The starting design is an 85-residue minibinder that lays its second helix against an FMN-dependent dehydrogenase from Microbacteriaceae and pairs its C-terminal strand with a target strand.

Target sequence: MPSYRITITIGALRPGVKPEQVLPAATEAAAALTTVEAFDLGIVAGAPRIVIRFTADDESVARRVAVHVIQATHAVAEALHPKLTRRDGGRWYVVR

Starting design: MSEEERRRAENERNLARIEEVARILRREFERRVREEVAKVGGDEEAAARIHANLALKFLSDLSDFIYNLPAAGGIVDEYHISVDV

The predicted pose of the binder on its target:
Amino acid sequence: MPSYRITITIGALRPGVKPEQVLPAATEAAAALTTVEAFDLGIVAGAPRIVIRFTADDESVARRVAVHVIQATHAVAEALHPKLTRRDGGRWYVVR
Amino acid sequence: MSEEERRRAENERNLARIEEVARILRREFERRVREEVAKVGGDEEAAARIHANLALKFLSDLSDFIYNLPAAGGIVDEYHISVDV
């Protein structure tokens, strides 16, 4: 089953939201629809970033998972520059 | 000391603080995994759930530290940590 990643840059937190709430909200959204393979936390160019790696049977399913994750993240923080990628031969390619 | 050197030194210092906290939190995460998995006596599905939940807590606690560390929030250029579940 193919692996996908949804990468989201995290902007401002919604009022009353703590940083520790962001990754769980995003992860729970992914786990509700598919198998989560990894969690990633980072800083890139000074901005917080989360990555959730998950499986999907095809690109259509992966897009549905990505939208669900983006929406759940938006509920707790600004979800900026979302990017969906698929693993192919050890590399990650952007999925439209 | 030039402005560039000061910024670089501050970035390195903040990164070192994040890495130290991450190391402490990872050790606690690994300890908790061993303890809680032992309680489920070979139930692999329960063990996987425990590992995933504790991994999520580990990274969530680390994100809280990063956001609440004023010097790190504006001055750390790059940091990355991943947990497979």

On the binder's helix, L56, L59, L62, I66 and Y67 cover a largely nonpolar surface that includes target P19, L23, F39, L41, I43 and P48. Binder Y79, I81, V83 and V85 form backbone hydrogen bonds with target I43, L41, F39 and E37, respectively. All structures and binding changes come from a model's assessment of each predicted interface, and none is measured.

## Design 1: E78I and V83S

Binder E78 only grazes target I43, while V83 pairs with the backbone of target F39. Together, E78I and V83S are strongly disfavored by the calculation, which cannot place the binder reliably. Serine may support the strand less well than valine, but neither mutation is tested alone.

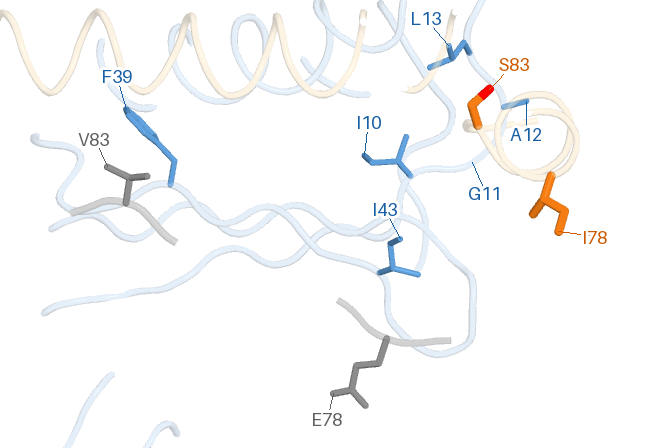
E78I and V83S overlaid on the parent pose near target F39 and I43, with old side chains gray, new ones orange and target residues blue. Each close-up shows one of several predicted models, with close polar atoms joined by dashes; a bond that most other predictions lack is treated as absent in the text.

## Design 2: S82E

S82E replaces a serine that hydrogen-bonds to the backbone of target F39 and rests against D40. Predicted binding is essentially unchanged. The glutamate forms salt bridges with target R5 and R53, a gain perhaps offset by repulsion from nearby D40.

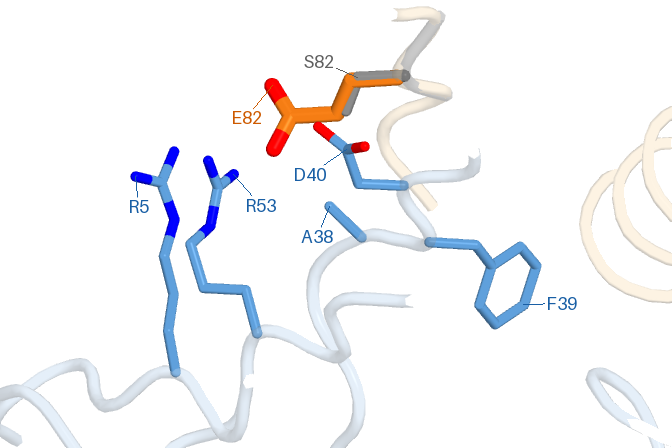
S82E among target R5, D40 and R53.

## Design 3: Y67R and E78K

Y67R replaces a ring lying against target P19 and P48, and E78K reverses a charge near target I43. The pair is expected to hurt binding severely. No dependable pose emerges; arginine may suit the prolines poorly, though its effect cannot be separated from the lysine's.

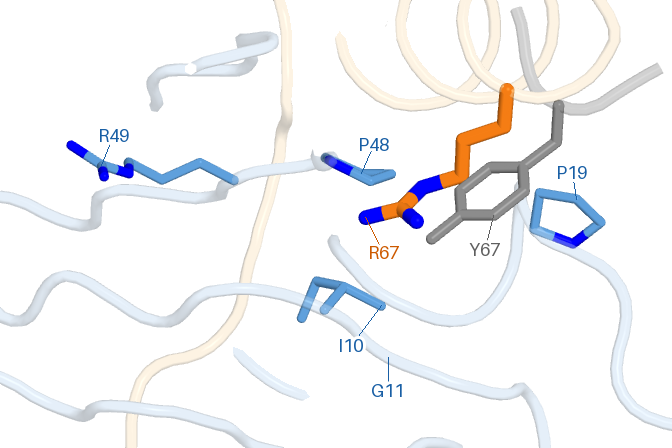
Y67R overlaid on the parent pose near target P19 and P48.

## Design 4: L59H

Binder L59, which contacts target L23 and F39, becomes histidine. The modelled interaction gets much weaker, and the binder's position becomes uncertain. A polar ring is probably a poor match for these hydrophobic neighbors.

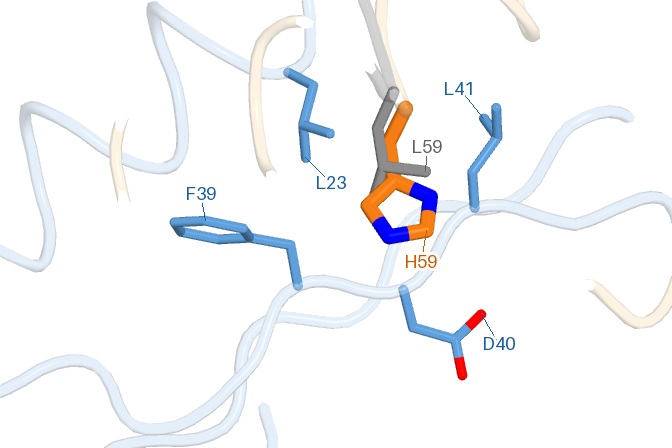
L59H overlaid on the parent pose beside target L23, F39 and L41.

## Design 5: L56A

L56A shortens a side chain that reaches target L23, P24, T27 and F39. The mutation is predicted to impair binding greatly, leaving no trustworthy pose. Alanine is presumably too small to bridge the target's helix and strand as leucine does.

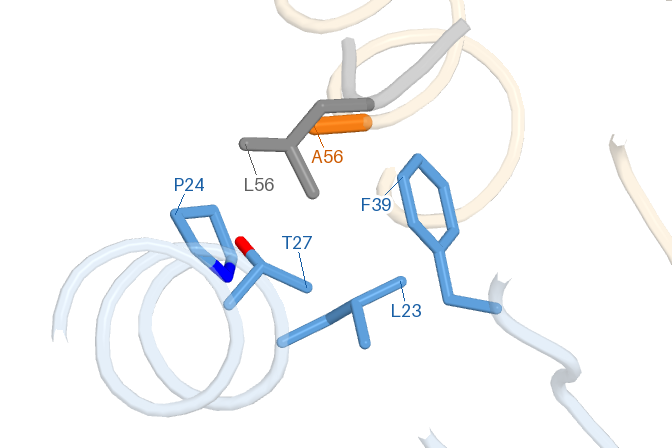
L56A facing target L23, P24, T27 and F39.

## Design 6: P70W and S82T

P70W replaces a helix residue with no consistent target contact, while S82T alters the serine beside target F39 and D40. The calculation strongly favors the pair, and this design replaces the start as the parent sequence.

W70 lies against target G11 and P48 and hydrogen-bonds to the G46 backbone. T82 hydrogen-bonds to target D40, and binder Y67 gains a bond to the backbone of target L13. The indole plausibly extends the interface, although its contribution is not isolated here.

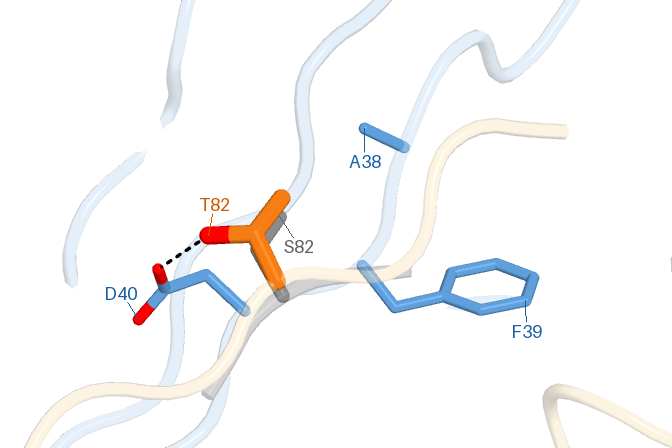
S82T beside target A38, F39 and D40.

## Design 7: Y67I

Binder Y67 now touches target L13, P19 and P48 and hydrogen-bonds to the G11 and L13 backbone. With Y67I, the modelled interaction becomes far weaker. Isoleucine keeps the nonpolar contacts and adds target V22, but its side chain cannot hydrogen-bond, and binder L56 and S60 lose some packing. Tyrosine's hydroxyl may therefore help seat the whole helix.

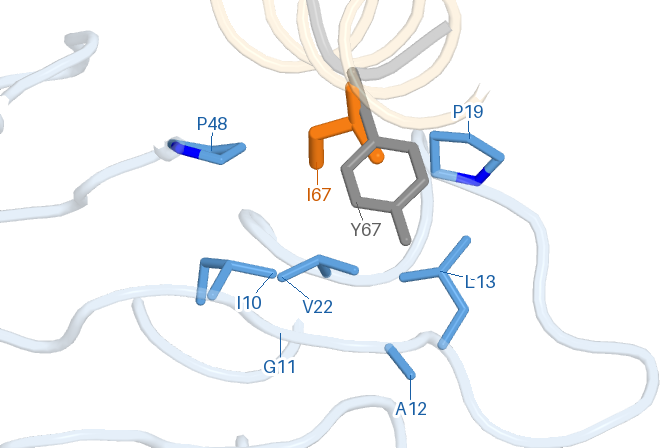
Y67I among target G11, L13, P19, V22 and P48.

## Design 8: L59W and H80I

L59W enlarges the residue against target L23 and F39, and H80I replaces a histidine hydrogen-bonded to target R49. This combination is heavily disfavored by the calculation. W59 adds target L41 and I80 meets target V44, but the R49 bond disappears and binder L56 loses target T27 and F39. Tryptophan may crowd its neighbor, though either mutation could be responsible.

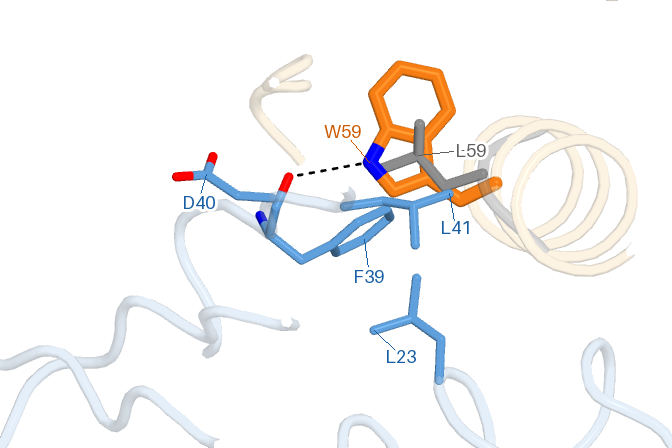
L59W against target L23, F39 and L41.

## Design 9: D64A

D64A removes a negative charge close to target E20. The calculation shows no clear preference. Alanine contacts target P19 and E20, while binder Y67 loses touch with target P48. Any repulsion relieved appears to be minor or offset.

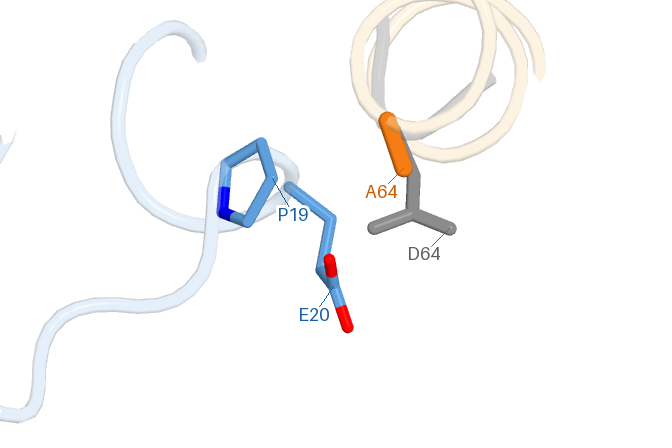
D64A beside target P19 and E20.

## Design 10: I66F

Binder I66, resting on target L41 and I43, becomes phenylalanine. This is expected to hurt binding. The ring keeps those neighbors and adds target G42, so the contacts alone do not explain the loss.

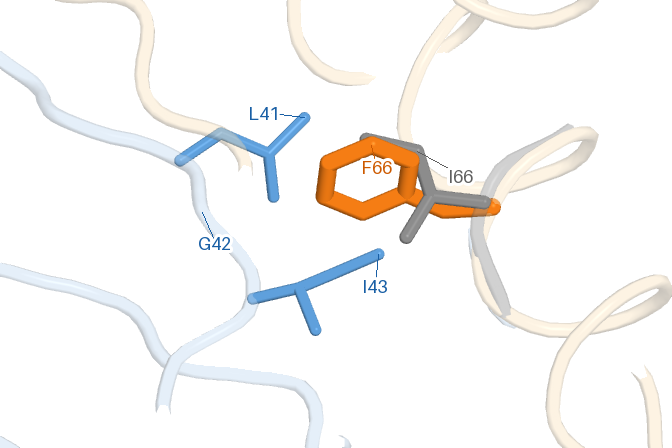
I66F over target L41, G42 and I43.

## Design 11: D64A and T82S

D64A again removes the charge near target E20, while T82S trims the residue bonded to target D40. The modelled interaction stays about as strong. A64 touches target P19 and E20, and both S82 and H80 hydrogen-bond to target D40. This tolerance of serine suggests that P70W supplies most of the gain in design 6.

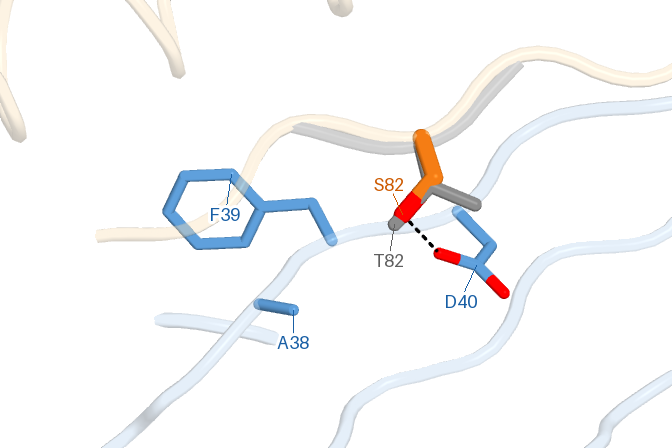
T82S near target A38, F39 and D40.

## Design 12: D64S and E78R

D64S and E78R replace acidic residues near target E20 and I43, respectively. Together they are expected neither to help nor to hurt. S64 hydrogen-bonds to target E20, R78 remains peripheral, and binder Y67 loses contact with target P48. Competition from water may limit the value of the new bond.

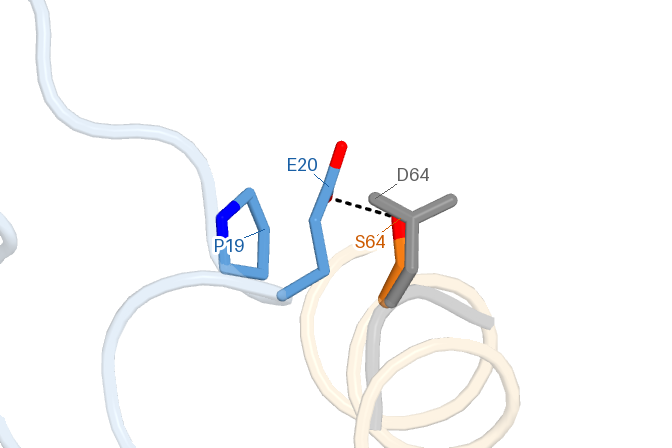
D64S next to target P19 and E20.

## Design 13: A52I

A52I enlarges a helix residue that only brushes target F39. It is predicted to impair binding. Isoleucine makes no firmer contact, and binder S60 gains a hydrogen bond to the backbone of target E20, leaving no evident cause for the decline.

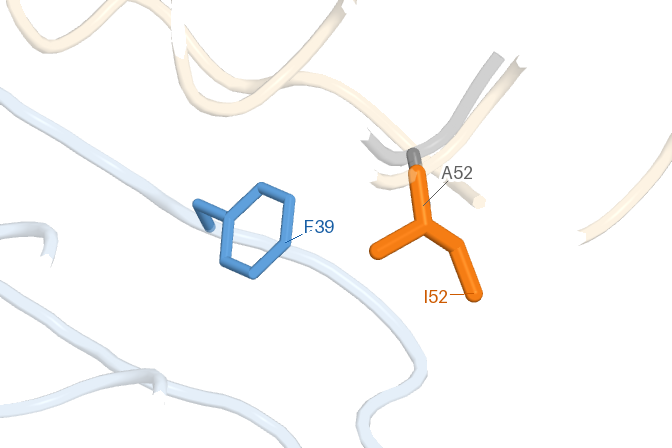
A52I near target F39.

## Design 14: S63F

In the parent sequence, binder S63 touches target L41. With S63F, the modelled interaction gets much stronger, and the mutation is carried forward.

The ring reaches target I10, P19, V22, L41, P48 and I50, apparently filling a hydrophobic pocket that serine leaves mostly empty. Packing shifts around it: binder L59 gains target L41 and Y67 gains target I10, while I66 loses target L41 and Y79 no longer packs against target I43.

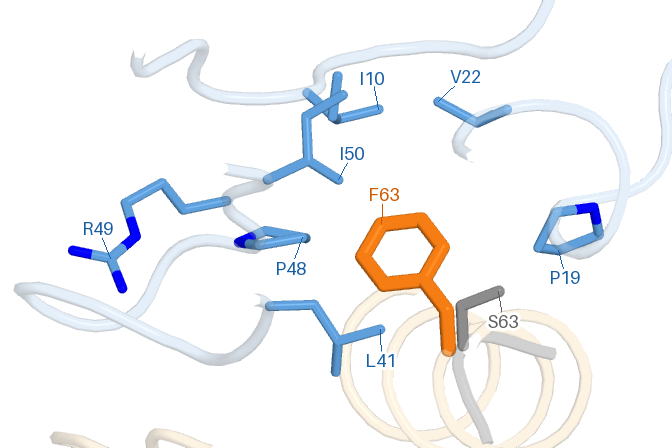
S63F among target I10, P19, V22, L41, P48 and I50.

## Design 15: D84F

Binder D84, which forms a salt bridge with target R53, becomes phenylalanine. Predicted binding holds roughly level. The ring rests on target A38, so either this packing compensates or the salt bridge contributes little.

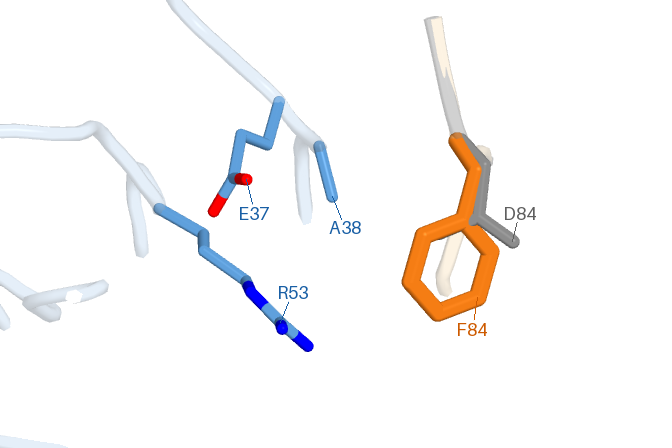
D84F near target E37, A38 and R53.

## Design 16: D84H and V85L

D84H replaces the same partner of target R53, and V85L lengthens the residue against target V36, E37 and F39. The calculation is indifferent to the pair. H84 meets target A38, while L85 preserves valine's contacts, including the backbone bond to target E37, which probably explains the tolerance.

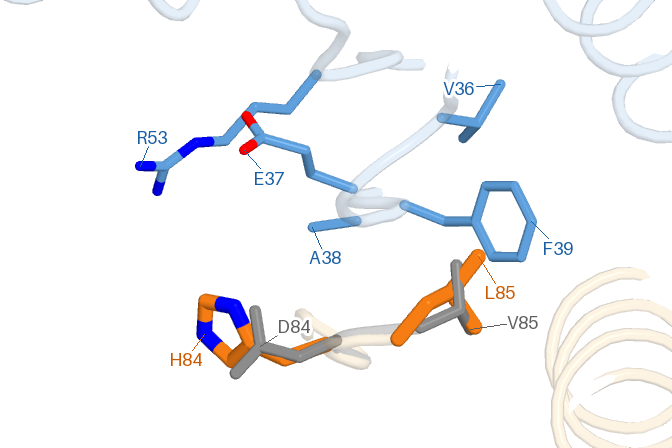
D84H and V85L beside target V36, E37, A38, F39 and R53.

## Design 17: Y79F and T82S

Y79F alters a residue paired with the backbone of target I43, and T82S shortens the threonine against target D40. Little change in binding is expected. F79 retains the pairing, which needs no side-chain hydroxyl, and S82 hydrogen-bonds to target D40 and the F39 backbone.

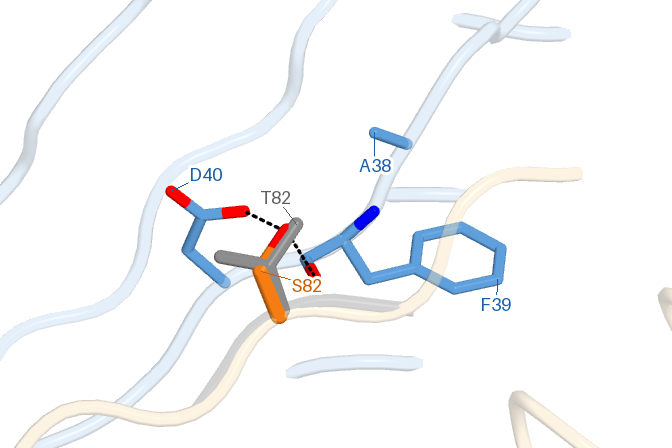
T82S alongside target F39 and D40.

## Design 18: N68Q

N68Q lengthens a side chain that scarcely reaches target P19. The modelled interaction is much the same. Glutamine stays equally marginal, probably too far out to matter.

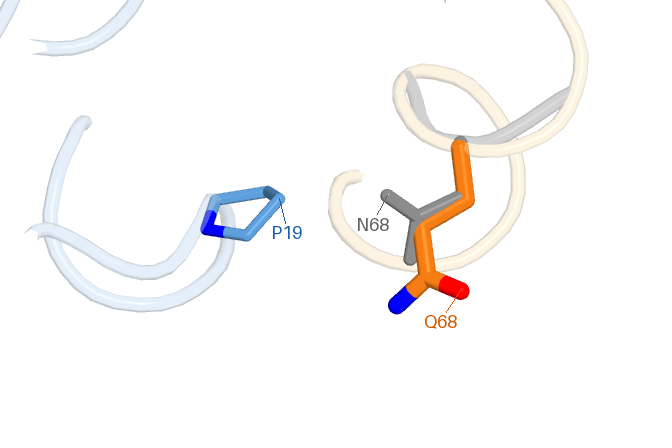
N68Q near target P19.

## What the predictions favor

The best design overall is design 14, which carries S63F, P70W and S82T and is predicted to bind far better than the start.

Final sequence: MSEEERRRAENERNLARIEEVARILRREFERRVREEVAKVGGDEEAAARIHANLALKFLSDLFDFIYNLWAAGGIVDEYHITVDV

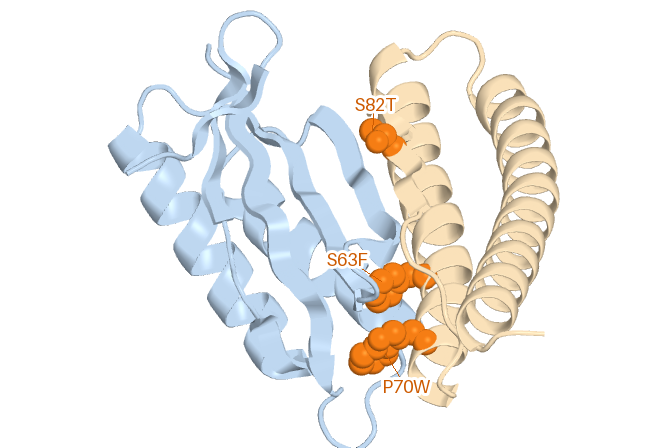
The final complex, with the target pale blue, the binder pale orange and side chains that differ from the start as orange spheres.

The predictions favor a helix whose side chains closely fit the target's nonpolar surface. That means leucines at binder positions 56 and 59 over target L23 and F39, phenylalanine at 63 in the pocket around target V22 and I50, and isoleucine at 66 against target I43. Tyrosine at 67 and, by inference, tryptophan at 70 contribute both ring packing and hydrogen bonds to the target backbone.

Alongside the helix, binder positions 79, 81, 83 and 85 supply backbone pairing. The substitutions tried at 64, 68, 79, 82, 84 and 85 appear broadly neutral, even when salt bridges are made or broken.

The calculation disfavors shrinking L56, placing histidine at 59, replacing Y67 with isoleucine, and adding bulk through A52I or I66F. V83S, Y67R, L59W, H80I, E78I and E78K are disfavored in pairs, so their individual costs remain uncertain. Larger side chains seem to help predicted binding chiefly where they reach unoccupied hydrophobic surface.